Our target was the DDE domain-containing protein of an IS204/IS1001/IS1096/IS1165 transposase from Flavobacterium, possibly a single domain of it. Its site was mostly helical, with a hydrophobic patch on one side and a positively charged surface on the other. Every structure and binding effect here was a model prediction, and experiments might show something different.

Target sequence: MANNMQLAARMSFPESNLVTDRFHVVKLVMEALQHQRIKLRWDAIEKENQAIKQAKELGTKYIPITLENDDTPKQLLARSRYIIAKKENHWTTNQKIRAELLFKNYPLLHQAYKNTLEFRNIYEQTLKEIAKDQIINWIEETKLLKLNDFNTAANSLKYHLETILNFFIKRHTNANTESFNSKIKLFRANQRGVVDVKFFLFRMEKLFA

The starting minibinder, 70 residues long: YDRKKLNELKEMLKEYDFSKDELKYVFEKILKFFGVDDEDTDDVIEAFEKNPGGYESNVDNFFEQLEELL

A model of the two together, with the target as the first chain:
């Protein structure tokens, strides 16, 4: 059931349009990885809340347990969003230090991160047949992680495999081609808001001059 | 990066009451000012657009993410 409105309305998990370019396929896998980080963060929040409750019941003061960089587990997980989104050679010095601590404390997250790096590297192949074999192998390895979000991603890739492989044949997809609209180019006709934005940006430049 | 100046910028932005569209534009300009690339900028802006929180919550979340990127 394809029509012209399918492009915009099917930017999520539709049968044909979602997996036509690199951004959407890689985003599917990266979202699975981020969801694992978020689940771990919720676990850390819950553990912290229980520790606070226990201290209150005992009449003692809660003292947070911190890691080597003075983050609590919940803070470390919150501050790691962009670390797991990048390849290692794109980390800043601070991000590298956080990544080493993150993966020391969360080895399953490290395995999931390396799994997503393997997937991203498949898109560097020039030959469809090599990429096909690597994607199939990646799907099987991903199922061994036994992580629900990764299984969902792997099943989606398996289901749409031929559409995904079209990237390696054509190499001409224009994934960032969306209709340009007025949301960014021009503010509303609120003259006061335009003046306030310009004045704020001027103050920013002065602050950092 | 200068953490004190970054905190001053955050508090300065809280003095305003920008609409969501205006705040999006301001966030994009701040990210560009600090040299954040387009891919990271898109991720930060997507997170902002999905956040149902109020003005100060969005400002706090933005600066937390900016510190992660720097």
């Amino acid at each position: 059931m394809a029509n012209n409105m399918q492009l915009a309305a099917r930017m999520s998990f539709p049968e044909s349009n979602l997996v036509t370019d690199r951004f959407h396929v890689v985003k599917l896998v990266m979202e699975a990885l981020q969801h694992q980080r978020i689940k771990l963060r919720w676990d850390a929040i819950e553990k912290e809340n229980q520790a606070i409750k226990q201290a209150k019941e005992l009449g003692t003061k809660y003292i947070p347990i911190t890691l080597e960089n003075d983050d609590t587990p919940k803070q470390l997980l919150a501050r790691s969003r962009y670390i797991i989104a990048k390849k290692e050679n794109h980390w800043t010095t601070n991000q590298k230090i956080r990544a080493e601590l993150l993966f020391k404390n969360y080895p399953l997250l490290h395995q999931a991160y390396k799994n997503t790096l393997e997937f991203r590297n498949i898109y560097e192949q020039t030959l469809k047949e090599i990429a096909k074999d690597q994607i199939i192998n990646w799907i099987e390895e991903t199922k061994l992680l036994k992580l629900n979000d990764f299984n969902t991603a792997a099943n989606s890739l398996k289901y749409h495999l031929e559409t995904i492989l079209n990237f390696f044949i054509k190499r001409h997809t224009n994934a960032n081609t969306e209709s340009f609209n007025s949301k960014i180019k021009l503010f509303r006709a609120n003259q006061r808001g335009v003046v306030d934005v310009k004045f704020f940006l001027f103050r920013m430049e002065k602050l950092f001059a | 990066y200068d953490r004190k100046k970054l905190n001053e910028l955050k508090e300065m932005l809280k003095e305003y009451d920008f609409s969501k569209d205006e705040l999006k534009y301001v966030f994009e300009k701040i990210l560009k000012f600090f040299g954040v690339d387009d891919e990271d900028t898109d991720d930060v802006i997507e997170a902002f657009e999905k956040n149902p929180g109020g003005y100060e919550s969005n400002v706090d979340n933005f600066f937390e993410q900016l510190e992660e990127l720097l």

At the outset, the binder's first two helices covered the target's Val197, Phe200, Met204, Leu207 and Phe208. Its third and fourth helices met the target's Tyr82 and the basic residues nearby.

## Design 1: positions 6, 46, 64 and 68

With the binder replacements Leu6 to Phe, Glu46 to Gln, Glu64 to Asp and Glu68 to Met in place, predicted binding stayed about level. Glu68 had formed a salt bridge with the target's Arg98, while in the shifted pose Met68 lay against the target's Ile38. The other three positions made faint contact at most. New packing, including binder Met12 on target Met204, may have offset the losses. We kept the starting design.

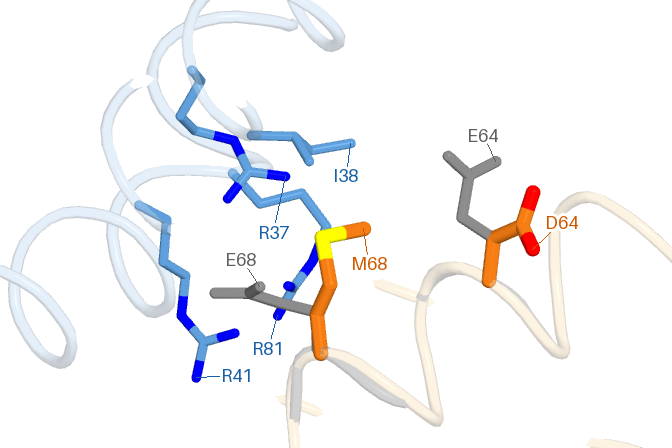
Glu68 to Met and Glu64 to Asp near target Arg37, Ile38, Arg41 and Arg81, with the old binder overlaid on the new pose (old side chains gray, new ones orange, target blue). Dashes in these pictures mark polar contacts in a single prediction; the text follows the consensus of the predictions, so the two can differ.

## Design 2: positions 33, 49, 54 and 57

With Phe33 to Val, Glu49 to Asp, Gly54 to Ser and Ser57 to Glu, the binder was predicted to hold the target far more firmly. Of these, only position 33 touched the target, where Phe had reached Met204 and Phe208 and the smaller Val reached just Met204. The pose shifted, and the binder's Glu39 gained a hydrogen bond to target Asn94 and a salt bridge with Arg98. That reseating may explain the gain, though no single replacement could be credited. All four were carried forward.

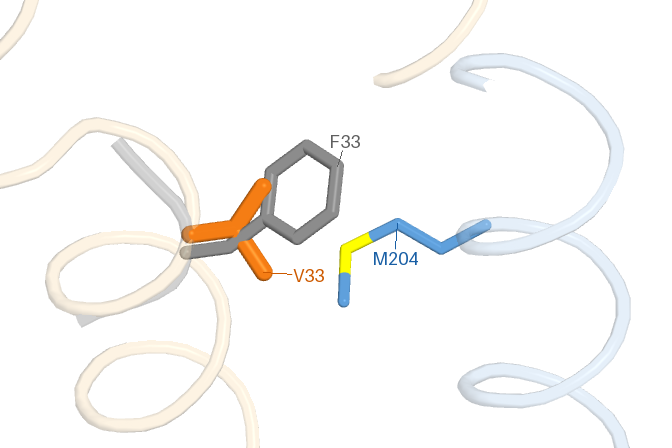
Phe33 to Val beside target Met204, with the old binder overlaid on the new pose.

## Design 3: positions 5, 6, 39 and 40

Lys5 to Glu, Leu6 to Met, Glu39 to Thr and Asp40 to Glu brought a large decline in computed affinity from the best design so far. The model could not place this binder reliably, so we had only the old contacts to go on. Lys5 had hydrogen-bonded to the backbone of target Leu207, and Glu39 and Asp40 had paired with target Arg98 and Arg79. Glu5 would lack that donor group and Thr39 that charge. We dropped the set.

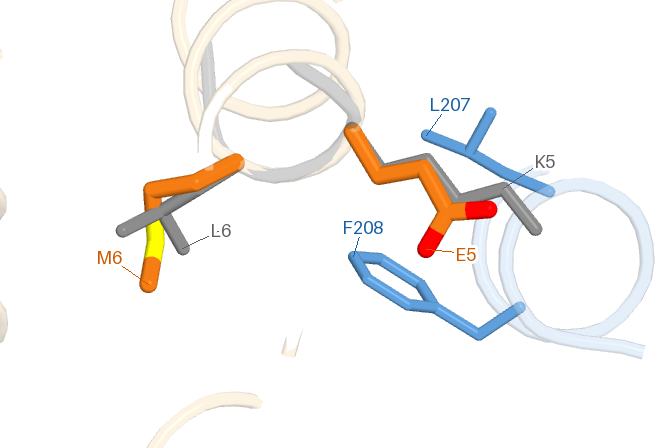
Lys5 to Glu and Leu6 to Met near target Leu207 and Phe208, overlaid on the earlier pose.

## Design 4: position 50

With Lys50 to Gln in place, predicted binding rose. Neither side chain made lasting contact with the target, so the contacts did not explain it. Shedding a positive charge might suit so basic a site. This became the best design so far.

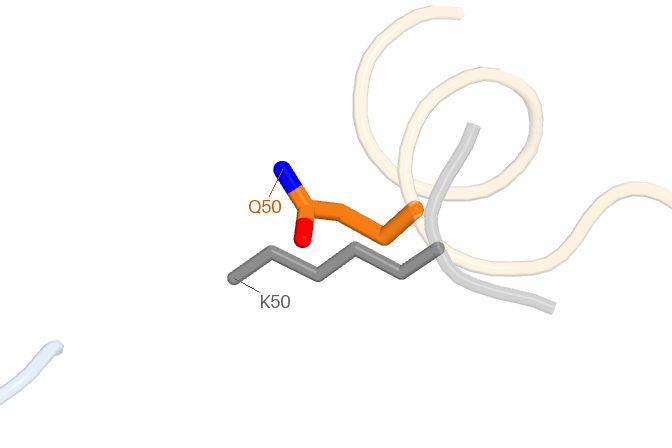
Lys50 to Gln, with no target residue near enough to draw.

## Design 5: positions 8, 15, 29 and 40

With Glu8 to Asp, Glu15 to Leu, Lys29 to Asn and Asp40 to Asn, the modelled binder held the target far less firmly. Leu15 lost the salt bridge to target Arg203, and Asn40 traded the one to Arg79 for a hydrogen bond to Arg41. The shorter Asp8 only grazed target Leu207, while Asn29 still met Leu201. The pose also moved, and the lost charge pairs probably contributed. Nothing was kept.

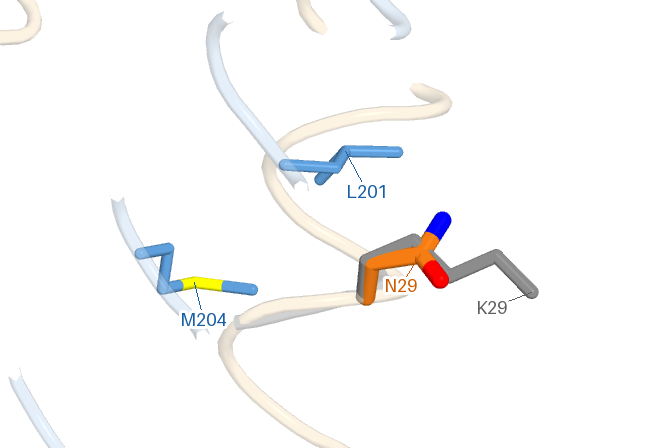
Lys29 to Asn near target Leu201 and Met204, with the old binder overlaid on the new pose.

## Design 6: positions 9, 18, 39 and 46

Predicted affinity declined steeply after Leu9 to Thr, Phe18 to Glu, Glu39 to Arg and Glu46 to Gly. Leu9 had nestled among target Phe200, Met204, Leu207 and Phe208, but Thr9 reached only Met204. Phe18 had covered target Asp196, Val197 and Phe200, whereas Glu18 put a negative charge beside Asp196. Arg39 likewise faced a like charge in target Arg98, and Gly46 gave up a salt bridge to Lys86. Any of these could have hurt, and we moved on without them.

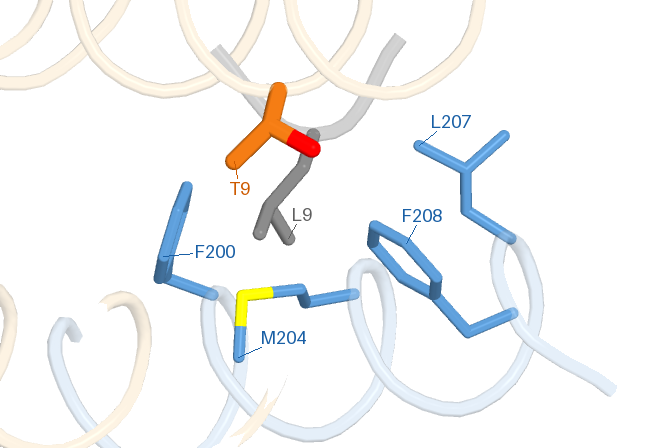
Leu9 to Thr among target Phe200, Met204, Leu207 and Phe208.

## Design 7: position 31

With Leu31 to Phe in place, computed binding fell sharply. Neither residue had a steady contact with the target, leaving the cause unclear. Perhaps the larger ring disturbed the packing of the binder's own helices. Leu31 stayed.

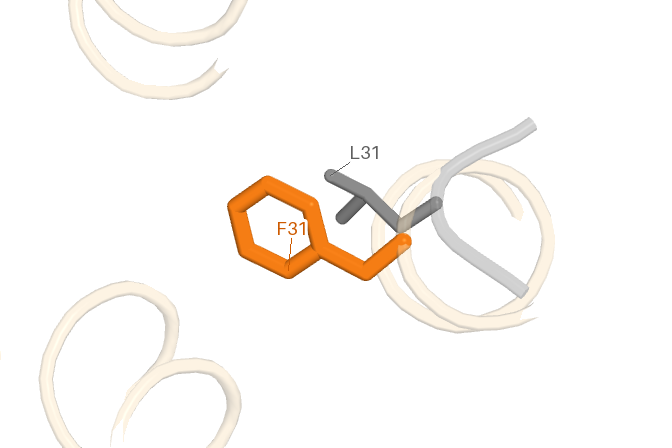
Leu31 to Phe, with no target residue close enough to show.

## Design 8: positions 5, 18, 39 and 69

With Lys5 to Ile, Phe18 to Glu, Glu39 to Asp and Leu69 to Val, the binder was expected to hold the target much less firmly. No dependable pose emerged. Glu18 again replaced a ring that had covered target Phe200, Ile5 could not donate the side-chain hydrogen bond to Leu207, and Asp39 may have been too short for Arg98. Leu69 had only skimmed the target. The set was discarded.

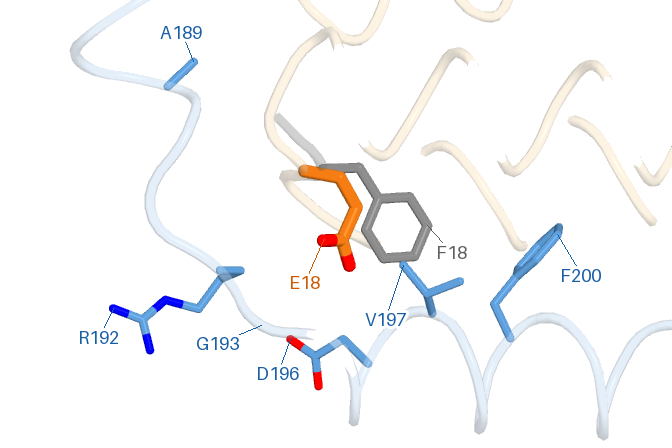
Phe18 to Glu near target Asp196, Val197 and Phe200, overlaid on the earlier pose.

## Design 9: positions 36, 43, 47 and 52

Val36 to Leu, Asp43 to Asn, Ala47 to Asn and Pro52 to Tyr improved predicted affinity over the best design so far. Like their predecessors, Asn43 and Asn47 rested against target Tyr82, and Asn43 kept the hydrogen bond to Gln95. Positions 36 and 52 stayed off the interface, and the binder's Glu39 even lost its hydrogen bond to target Asn94. The contacts offered no clear reason for the gain. We carried all four forward.

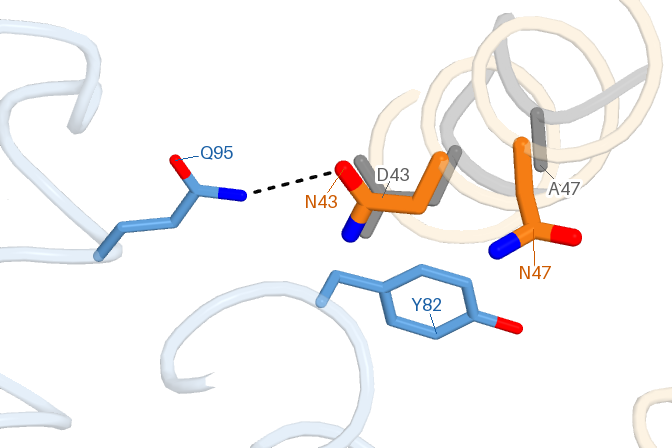
Asp43 to Asn and Ala47 to Asn beside target Tyr82 and Gln95.

## Design 10: positions 13, 40, 68 and 69

With Leu13 to Gln, Asp40 to Asn, Glu68 to Asp and Leu69 to Phe in place, modelled binding dropped a long way, and the pose was uncertain. Leu13 had lain on target Phe200, a poor partner for a polar amide. Asn40 removed the charge facing target Arg79. Glu68 by now bridged target Arg37 and Arg81, which a shorter Asp might not manage, and Phe69 added bulk next door. None was retained.

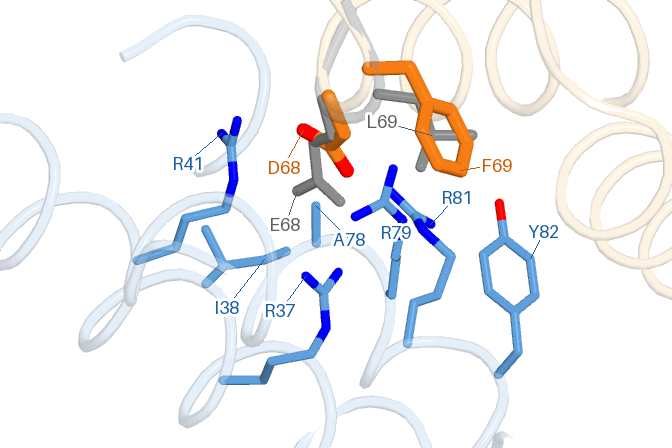
Glu68 to Asp and Leu69 to Phe near target Arg37, Arg41, Arg81 and Tyr82, overlaid on the earlier pose.

## Design 11: positions 13, 16, 25 and 29

With Leu13 to Val, Tyr16 to Trp, Tyr25 to Val and Lys29 to Val, the predicted hold on the target was far weaker. There was no trustworthy pose to inspect. Tyr16 had sat against target Phe200 and hydrogen-bonded to Arg203, and Trp lacks its hydroxyl. The valines, short and poor helix formers, may have loosened the packing on target Phe200, Val197 and Leu201. The best design so far stood.

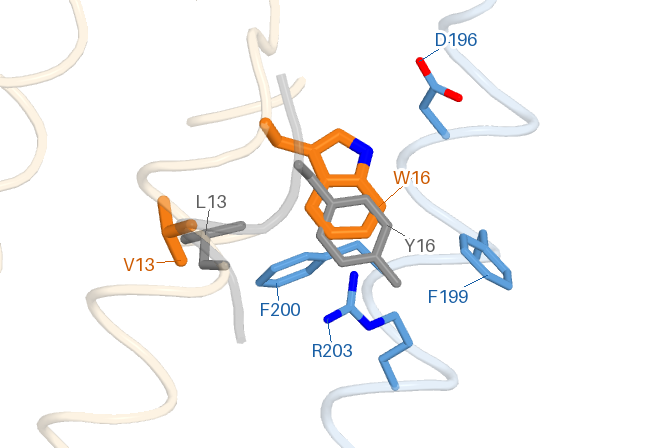
Tyr16 to Trp and Leu13 to Val near target Asp196, Phe199, Phe200 and Arg203.

## Design 12: position 69

Leu69 to Val alone caused a large decline in computed affinity. Leu69 had merely brushed target Ala78, Arg79 and Tyr82, and Val69 made no steady contact. So small a loss hardly explained the result, and Val may also have unsettled the binder's last helix. This replacement could have contributed to the decline in design 8 too. We kept Leu69.

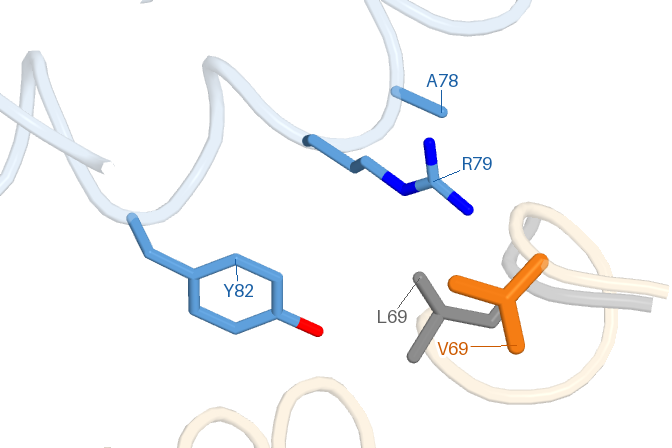
Leu69 to Val near target Ala78, Arg79 and Tyr82.

## Design 13: positions 18, 29, 39 and 44

With Phe18 to Asn, Lys29 to Leu, Glu39 to Thr and Val44 to Ala in place, predicted binding fell steeply, and the binder found no convincing position. Lys29 had lain on target Leu201, and Val44 had only grazed Tyr82. The likelier causes were the loss of the Phe18 ring from the hydrophobic patch and of the Glu39 charge opposite target Arg98. We set these replacements aside.

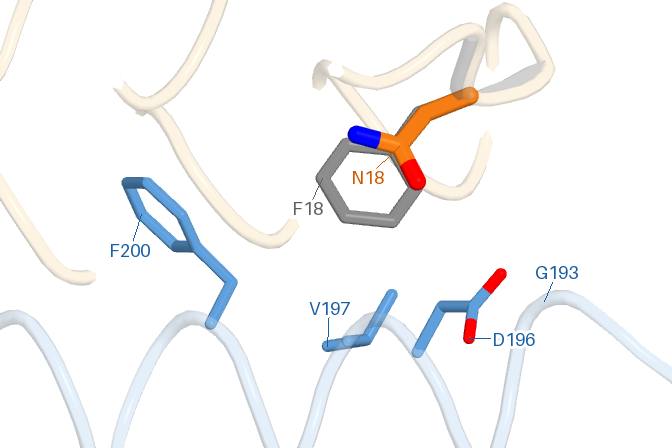
Phe18 to Asn near target Gly193, Asp196, Val197 and Phe200, overlaid on the earlier pose.

## Design 14: positions 5, 22, 30 and 68

With Lys5 to Phe, Glu22 to Asn, Ile30 to Tyr and Glu68 to Tyr, the binder was predicted to grip far less firmly. Its placement was unreliable. Ile30 had fitted against target Phe200 and Met204, where Tyr might be too bulky, and Glu22 had touched Gly193 and Val197. Phe5 and Tyr68 could supply neither the side-chain hydrogen bond to target Leu207 nor the arginine salt bridges. None went forward.

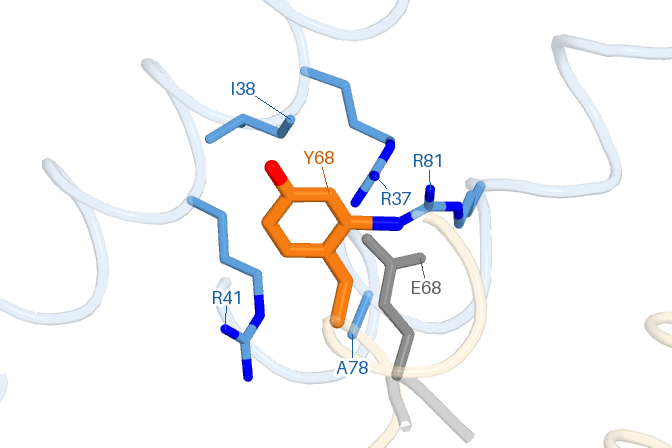
Glu68 to Tyr near target Arg37, Ile38, Arg41, Ala78 and Arg81.

## Design 15: positions 13, 39, 47 and 65

Modelled affinity fell far below the best design so far with Leu13 to Val, Glu39 to Leu, Asn47 to Met and Gln65 to Glu. The pose could not be trusted. Val13 shortened the side chain facing target Phe200, and Leu39 removed the charge facing Arg98. Asn47 and Gln65 had both met target Tyr82, Gln65 through a hydrogen bond, so that contact may have suffered too. These were left out.

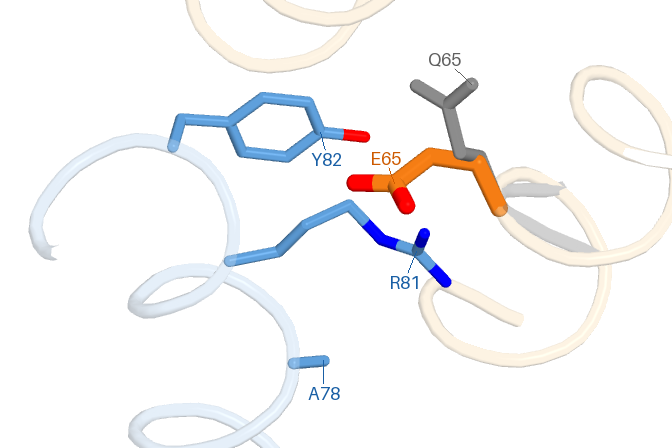
Gln65 to Glu near target Ala78, Arg81 and Tyr82, overlaid on the earlier pose.

## The overall best

Design 9, which included the replacements from designs 2 and 4, was the overall best. It had a confidently modelled interface and far better predicted binding than the start.

Final sequence: YDRKKLNELKEMLKEYDFSKDELKYVFEKILKVFGLDDEDTDNVIENFDQNYGSYEENVDNFFEQLEELL

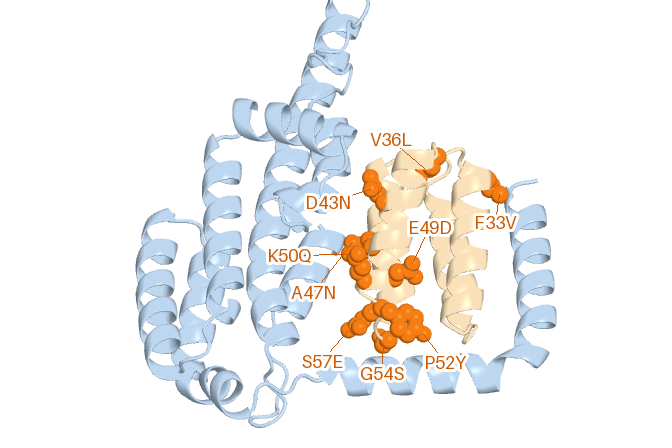
The final complex, with the target pale blue, the binder pale orange and the side chains that differ from the start as orange spheres.

So what did this target want? Over its Phe200 patch, the predictions favored hydrophobic side chains: the binder's Leu9, Met12, Leu13, Tyr16, Phe18, Val26, Ile30 and Phe34, with Lys5 hydrogen-bonding at the edge. They favored acids opposite its basic residues, pairing binder Glu15 with target Arg203, Glu39 with Arg98, Asp40 with Arg79, Glu46 with Lys86, and Glu68 with Arg37 and Arg81. Around target Tyr82, the amides of Asn43, Asn47 and Gln65 fitted well.

The predictions disfavored designs that shrank the hydrophobic anchors, made them polar, or removed or reversed those charges, although such replacements always came in groups. The clearest single warnings were Phe at binder position 31 and Val at 69, so the predictions favored keeping both leucines, even though they made little or no contact with the target.